The target is Replication protein.

Target sequence: MTKDEAKLAYGLVSLYCALYKQTYNKQPVVNKYREKWAMQDVIDSVGYDRAKELLEYYFKASRTGHPISWFFYNFEKLDLTLSQTQEDKTRRELIRAKTKLMVEERNDEH

Starting minibinder sequence: SRAARIRRNVQNVLRAARRFHAGEATKDDVIDKVFDLGDLLSRDKFDRFGNKADKVIDDPANFSDLQRFAARNLQ

Predicted starting complex, target first:
Amino acid sequence: MTKDEAKLAYGLVSLYCALYKQTYNKQPVVNKYREKWAMQDVIDSVGYDRAKELLEYYFKASRTGHPISWFFYNFEKLDLTLSQTQEDKTRRELIRAKTKLMVEERNDEH
Amino acid sequence: SRAARIRRNVQNVLRAARRFHAGEATKDDVIDKVFDLGDLLSRDKFDRFGNKADKVIDDPANFSDLQRFAARNLQ
């Protein structure tokens, strides 16, 4: 793990702590330097940007406690669920846009 | 030497933390110096040192604990 990689992993653990504080109004008990190793595994699996997105998504889901260990063991499940949600949103947006164009075409007829 | 590099990098962390509490450096400056030790220490020693450095960032009363840890464990 390079210095830059370690700082990015540490940064995502810091994001976890911030999200936890926002949700529970208290700091989690974590050693950010120790937890960065498991966070690096997540980053290696899905990339930094996606790891960040999954972590943010984790806290949007209704869960008790939001333990960091659950995130580390289950980020792939989160990735699948988020991907399905994003695909569904894109499909709905395309249908909405297509419907709008069809309505506009009908209104332009004589 | 490796021991000299460890001593130098520990002093860089302590200096950055003092500057941070004086309003002359940022938290990121301190963390940057902590990560210069990443290649010089075992995983366990680095993780424990870093955690104590984060506590110094939170409260300067923790300087002595960080200094004692370094003297006892990083020589």
């Amino acid at each position: 793990m390079t210095k830059d990689e370690a700082k990015l992993a540490y940064g995502l653990v810091s994001l976890y702590c911030a999200l936890y504080k926002q949700t529970y109004n208290k700091q989690p008990v974590v050693n950010k330097y120790r937890e960065k190793w498991a966070m690096q595994d997540v980053i290696d699996s899905v990339g930094y940007d996606r790891a960040k997105e999954l972590l943010e998504y984790y806290f949007k889901a209704s869960r008790t406690g939001h333990p960091i260990s659950w995130f580390f063991y289950n980020f792939e499940k989160l990735d699948l669920t988020l991907s399905q949600t994003q695909e569904d949103k894109t499909r709905r947006e395309l249908i909405r846009a297509k419907t709008k164009l069809m309505v506009e075409e009908r209104n332009d007829e004589h | 030497s490796r021991a000299a590099r460890i001593r130098r990098n520990v002093q860089n962390v302590l200096r950055a933390a003092r500057r941070f509490h004086a309003g002359e450096a940022t938290k990121d400056d301190v963390i940057d110096k902590v990560f210069d030790l990443g290649d010089l220490l075992s995983r366990d020693k680095f993780d424990r040192f870093g955690n104590k450095a984060d506590k110094v960032i939170d409260d300067p009363a923790n300087f002595s604990d960080l200094q004692r840890f370094a003297a006892r464990n990083l020589q």

All structures here are computed, so read every effect on binding as a prediction rather than a measurement.

## Step 1: I31F, F35E and N51Y

Problem: What happens when the binder takes I31F and F35E in helix 2, along with N51Y in helix 3?

Solution: The combination is predicted to be severely damaging, and the starting design remains the running best. Originally, binder I31 rests on target Y10, binder N51 lies against target N31, and binder F35 nestles among target K3, A6, K7, Y10, Y33 and K36. The variant cannot be placed reliably on the target. Putting a charge where a ring fills a groove plausibly costs packing, but the other changes may share the blame.

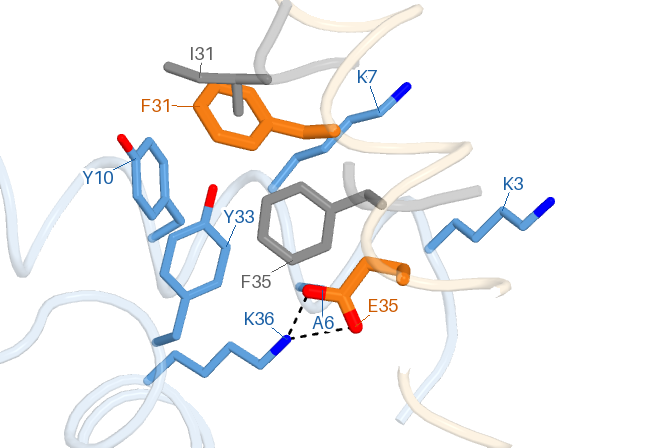
Binder changes F35E and I31F, with old side chains in gray, new ones in orange, and target K3, A6, K7, Y10, Y33 and K36 in blue. In every panel, a dashed line is a polar contact in that particular model; a bond that most other predictions lack is treated as absent in the text.

## Step 2: I31L, D36Q and N51K

Problem: How does the binder fare with I31L and D36Q in helix 2 and N51K in helix 3?

Solution: These changes are expected to hurt badly, and none is kept. The model gives no trustworthy arrangement for the new complex. Glutamine cannot preserve the salt bridge from binder D36 to target K3, leucine alters the shape facing target Y10, and lysine brings positive charge toward an already basic surface. Any of these could contribute.

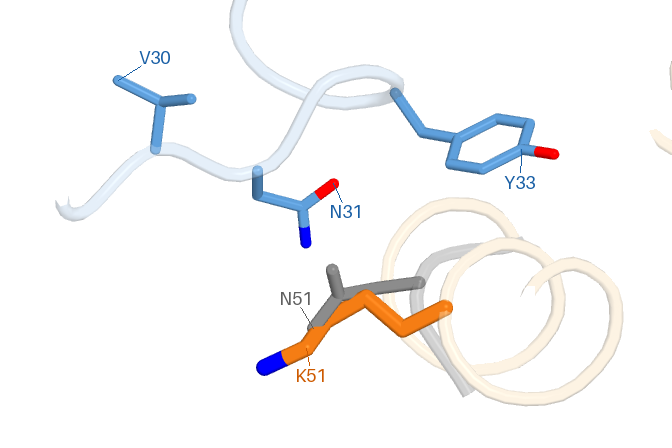
Binder change N51K beside target V30, N31 and Y33.

## Step 3: V10T

Problem: Does V10T, in the binder's first helix, make a difference?

Solution: It is predicted to be tolerated, without a gain, so the running best keeps valine. Neither side chain makes a lasting contact with the target. Threonine is more polar than valine but has much the same branched shape, which may be why the binder accommodates it.

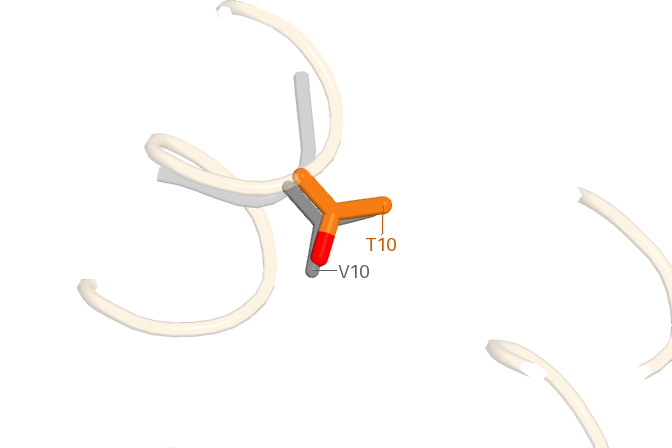
Binder change V10T, with no target residue near enough to draw.

## Step 4: D47E

Problem: D47E lengthens an acidic side chain in binder helix 3 by one carbon. What follows?

Solution: The change is predicted to boost binding greatly, and this variant becomes the running best. Like the aspartate, binder E47 lies against target Y33 and R34, makes a backbone hydrogen bond with target N31, and hydrogen-bonds to target W37. Its salt bridge, however, moves from target K36 to R34. The extra reach probably lets the carboxylate pair well with the arginine while keeping its other partners.

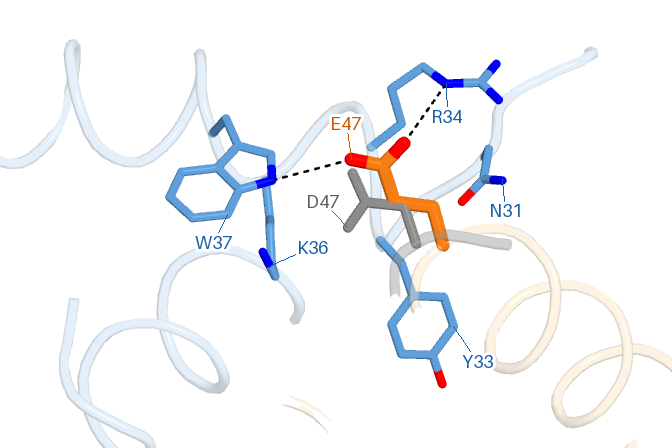
Binder change D47E among target N31, Y33, R34, K36 and W37.

## Step 5: G50V

Problem: What comes of giving binder helix 3 a new side chain through G50V?

Solution: A steep loss of binding is predicted, so glycine stays. Binder G50 only grazes target Y33, and with valine there the model finds no dependable placement. Glycine's lack of a side chain may be what lets the helix come so close to the tyrosine ring.

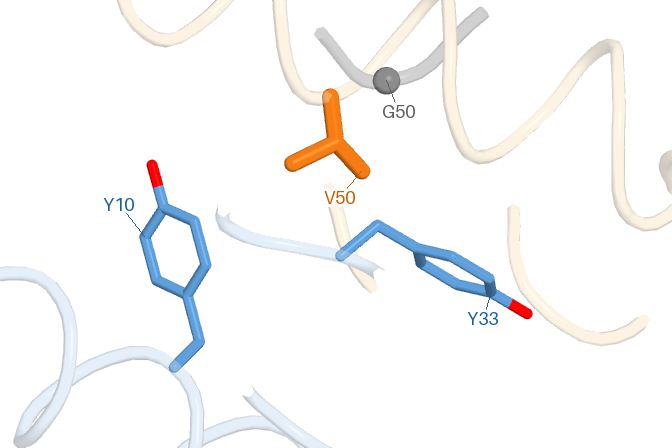
Binder change G50V near target Y10 and Y33.

## Step 6: D54L

Problem: How does D54L, which trades an acid for a hydrophobic side chain in binder helix 3, affect binding?

Solution: It is predicted to diminish binding sharply and is dropped. Binder D54 hydrogen-bonds to target Y10 and Y33 and also leans on the latter. The variant's position on the target is uncertain, but a leucine side chain cannot form those hydrogen bonds, which is a likely cause.

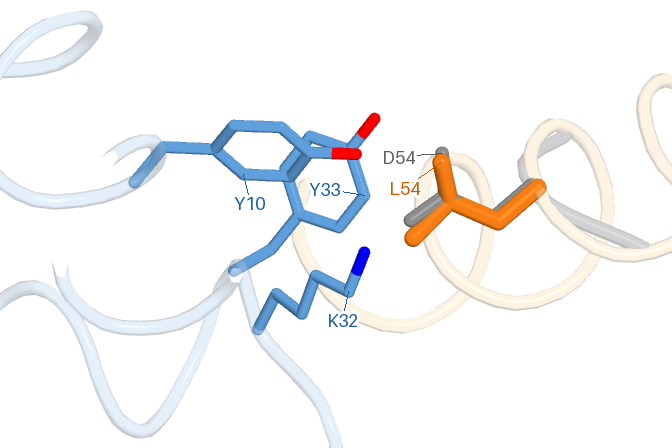
Binder change D54L, overlaid on the earlier design's pose, with target Y10, K32 and Y33.

## Step 7: D54M

Problem: What if the same binder position takes a flexible, unbranched side chain, as in D54M?

Solution: This too is expected to hurt greatly, and aspartate is retained. Again no reliable complex emerges. Methionine can bend around obstacles more easily than leucine, so the shared result suggests that target Y10 and Y33 need a good hydrogen-bond acceptor here more than a greasy neighbor.

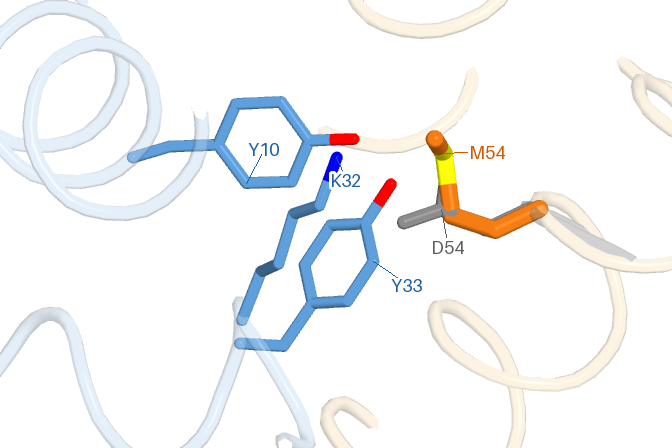
Binder change D54M, superimposed on the earlier design's pose, near target Y10, K32 and Y33.

## Step 8: N51D

Problem: N51D turns an amide in binder helix 3 into an acid. What is the effect?

Solution: The prediction is essentially neutral, and the running best keeps asparagine. Binder D51 sits against target N31 just as the asparagine does. The side chains are nearly the same size, and the added charge finds no salt bridge, which may explain why so little changes.

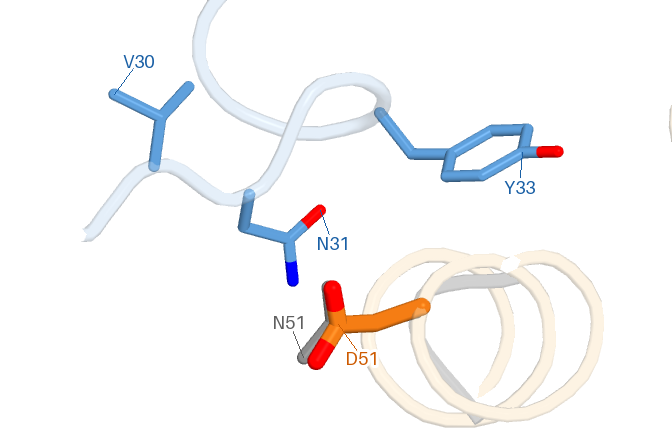
Binder change N51D alongside target V30, N31 and Y33.

## Step 9: R43L

Problem: What does the binder gain or lose from R43L in helix 3?

Solution: The change is predicted to be damaging and is not carried forward. Leucine still rests on target W37, as arginine does, but the hydrogen bond from binder E47 to that tryptophan disappears. Arginine may help hold the ring, or the nearby glutamate, in position for this bond.

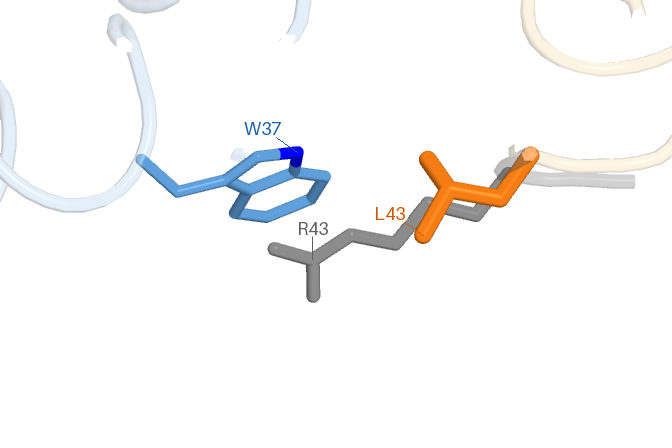
Binder change R43L next to target W37.

## Step 10: D32L, N51Y and D54L

Problem: Suppose the binder takes D32L in helix 2 together with N51Y and D54L in helix 3. How does it compare?

Solution: Predicted binding diminishes drastically, and the running best stands. The variant has no well-defined place on the target. Binder D32 normally forms salt bridges with target K3 and K7, which leucine cannot do. Yet D54L is already very damaging alone in the predictions, so this step says little about D32L or N51Y individually.

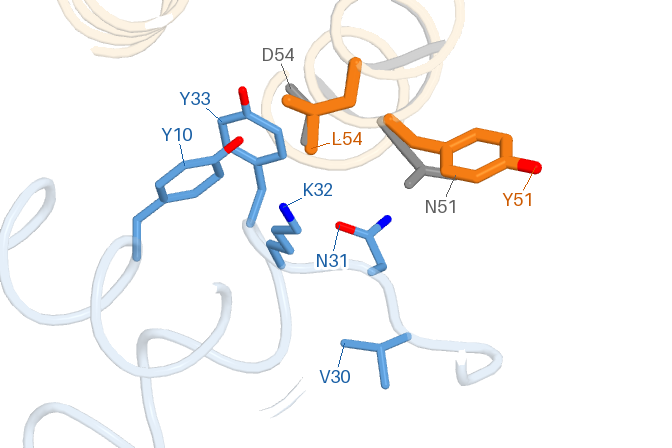
Binder changes N51Y and D54L, laid over the earlier design's pose, with target Y10, V30, N31, K32 and Y33.

## Step 11: R8K, L14Y and E47D

Problem: What results from R8K and L14Y in binder helix 1, combined with E47D in helix 3?

Solution: The set is expected to hurt and is discarded. Binder positions 8 and 14 have no stable target contact before or after. Binder D47 pairs with target K36 instead of R34 and here also lacks the backbone hydrogen bond to target N31. Undoing step 4 is the likeliest cause, although the helix 1 changes are not tested separately.

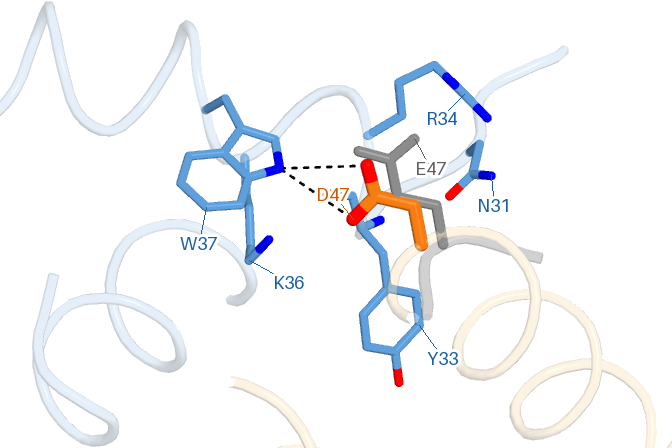
Binder change E47D amid target N31, Y33, R34, K36 and W37.

## Step 12: R43M

Problem: R43M puts a long but uncharged side chain in binder helix 3. How does it do?

Solution: It is predicted to diminish binding, so arginine stays. Methionine maintains contact with target W37, but binder E47 loses its hydrogen bond to that ring, as it does with R43L. Farther away, binder D32 loses its backbone hydrogen bond to target K3, while binder D28 gains a salt bridge to target K7. Simply covering the tryptophan seems insufficient to replace arginine.

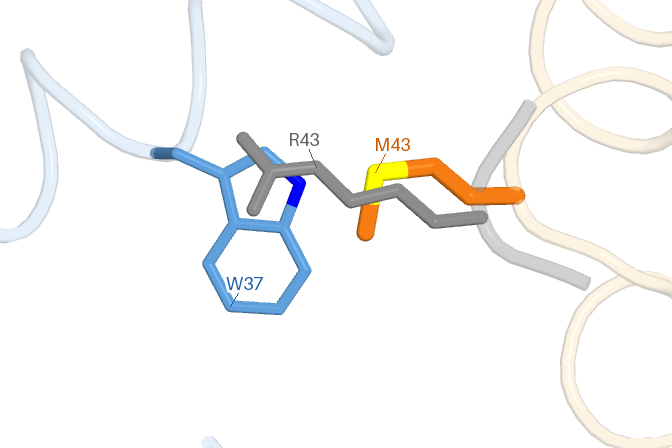
Binder change R43M beside target W37.

## Step 13: I31F

Problem: What does I31F, in binder helix 2, do on its own?

Solution: It is predicted to be highly damaging, and isoleucine is kept. Both the old and new side chains lie against target Y10, so the contacts do not explain the loss. The larger, rigid ring may fit the space less well. This change alone could account for much of the result in step 1.

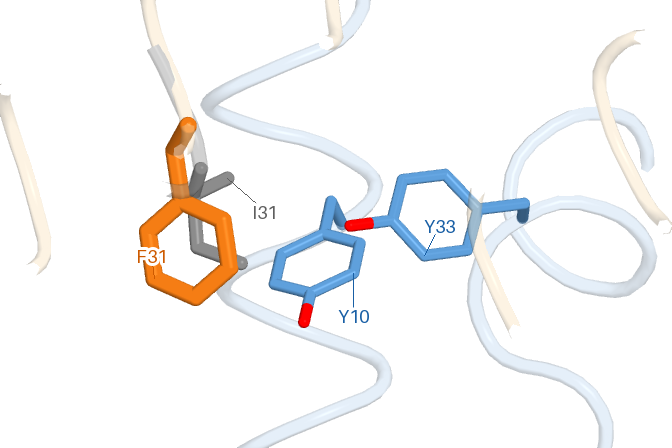
Binder change I31F with target Y10 and Y33.

## Step 14: G50Y

Problem: How does the binder respond when G50Y adds an aromatic ring to helix 3?

Solution: The ring is expected to hurt severely, leaving the running best unchanged. Glycine just brushes target Y33, whereas the tyrosine variant cannot be positioned with any certainty. Valine and tyrosine differ greatly in shape yet fare alike, which points to a shortage of room.

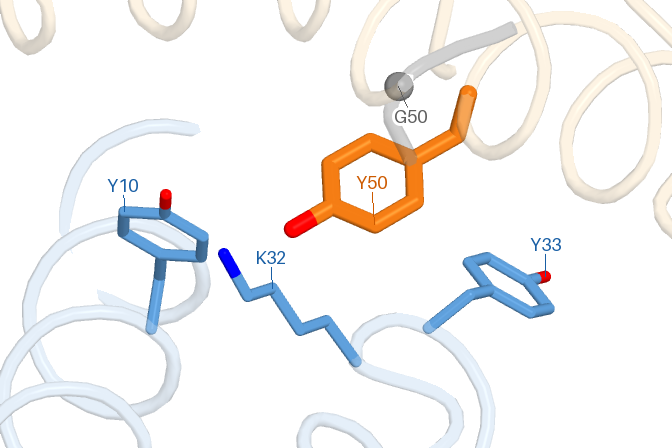
Binder change G50Y near target Y10, K32 and Y33.

## Step 15: R43P, E47R and N51D

Problem: What is the combined effect of R43P, E47R and N51D, all along binder helix 3?

Solution: Together they are predicted to diminish binding greatly, and none is adopted. Binder P43 no longer holds on to target W37. Binder R47 still lies against target Y33 and R34, but without the glutamate's salt bridge or hydrogen bonds, and binder D51 only skims target N31 and Y33. Since N51D alone is tolerated, suspicion falls on proline distorting the helix and on the new arginine repelling target R34.

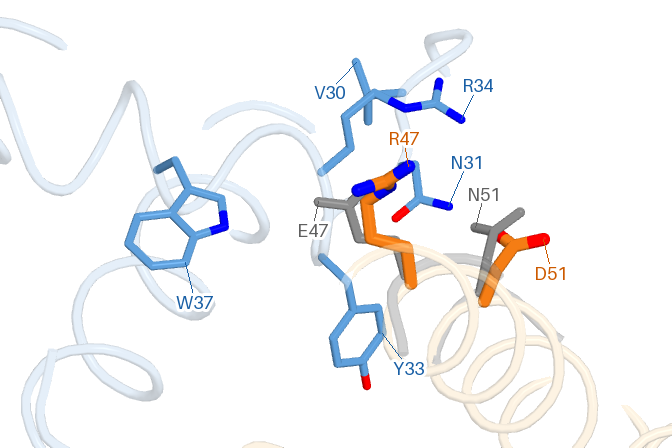
Binder changes E47R and N51D with target V30, N31, Y33, R34 and W37.

## Step 16: L14Y, F20Y and G38E

Problem: How does the binder fare with L14Y and F20Y in helix 1 plus G38E in helix 2?

Solution: The combination is predicted to be advantageous, and all three changes join D47E in the running best. Binder G38 has no lasting target contact, but E38 forms a salt bridge with target K36, the lysine that binder position 47 releases in step 4. Binder positions 14 and 20 make no steady contact in either form. The new bridge is a plausible explanation, though the tyrosines could contribute indirectly.

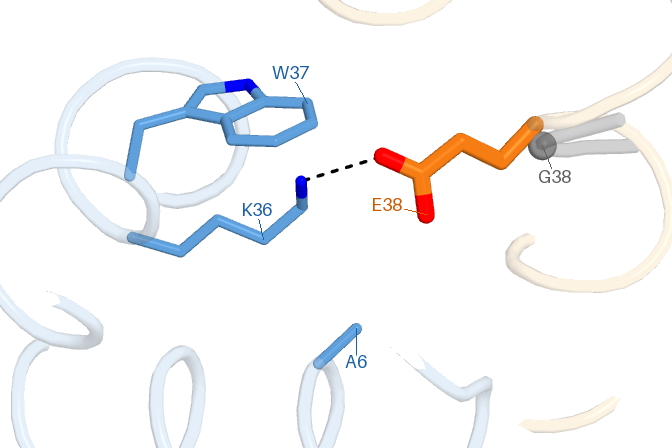
Binder change G38E near target A6, K36 and W37.

## Step 17: S1G, A3S and A25G

Problem: What happens with S1G at the binder's tip, A3S in helix 1 and A25G in a loop?

Solution: The trio is predicted to be tolerated, but it offers no clear benefit and is left out. None of these positions engages the target consistently, before or after. Swapping small residues there probably leaves the binding face much as it is.

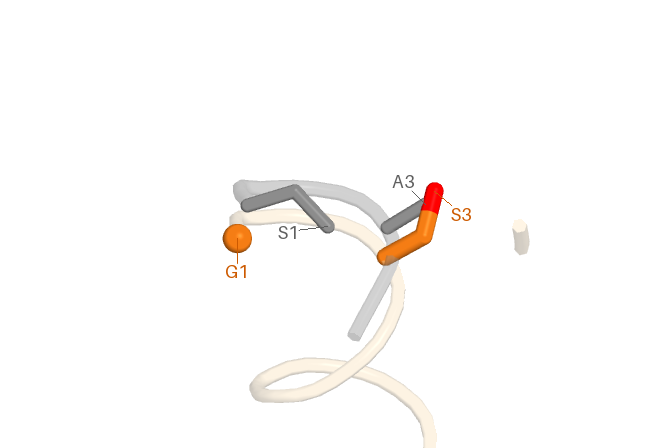
Binder changes S1G and A3S, with no target residue close enough to show.

## Step 18: R43W, N51Y and D54Q

Problem: Where do R43W, N51Y and D54Q, all in binder helix 3, leave the design?

Solution: They are expected to hurt a great deal, and the running best holds. Beforehand, binder R43 touches target W37, binder N51 touches target N31, and binder D54 both rests on and hydrogen-bonds to target Y10 and Y33. Afterward, no credible bound arrangement is found. The bulky rings may crowd the interface, and neutral glutamine may be a poorer partner for the tyrosines, but these effects cannot be separated.

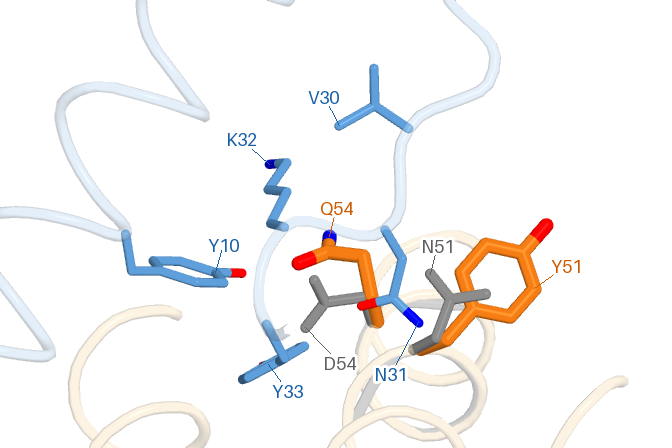
Binder changes D54Q and N51Y, overlaid on the earlier design's pose, with target Y10, V30, N31, K32 and Y33.

## The overall best

The best design comes from step 16 and carries L14Y, F20Y, G38E and D47E. It is predicted to bind far better than the starting design, and its interface is modeled with confidence.

Final sequence: SRAARIRRNVQNVYRAARRYHAGEATKDDVIDKVFDLEDLLSRDKFERFGNKADKVIDDPANFSDLQRFAARNLQ

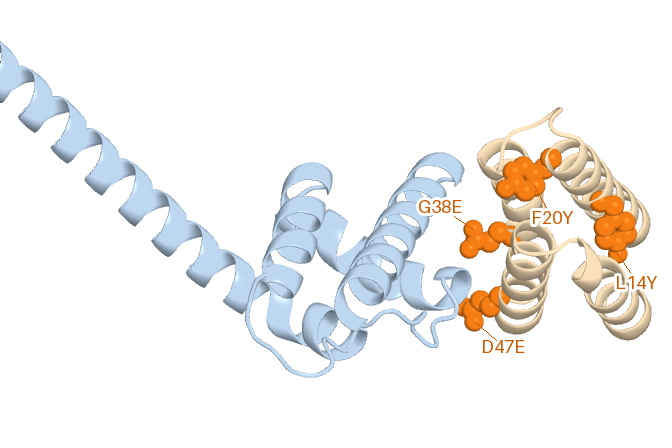
The whole final complex, with the target in pale blue, the binder in pale orange, and side chains that differ from the start as orange spheres.

## What this target wants

The predictions favor acidic side chains facing the target's basic ones. Binder D28, D32 and D36 in helix 2 pair with the patch formed by target K3 and K7, and binder E38 reaches target K36. The clearest single gain is glutamate at binder position 47, which bridges to target R34 while hydrogen-bonding to target W37.

Around the target's aromatic rings, the predictions favor a close fit with polar partners in place. That means isoleucine at binder position 31 against target Y10, glycine at 50 beside target Y33, aspartate at 54 bonding to both tyrosines, and arginine at 43 on target W37. Binder V34, F35 and F46 supply further hydrophobic packing, though none is tested alone. Binder position 51 accepts either asparagine or aspartate.

The changes to avoid in the binder are added bulk at 31 or 50 and hydrophobic replacements at 43 or 54. Positive charge at 47 also looks unfavorable, though that evidence comes only from a combination of changes.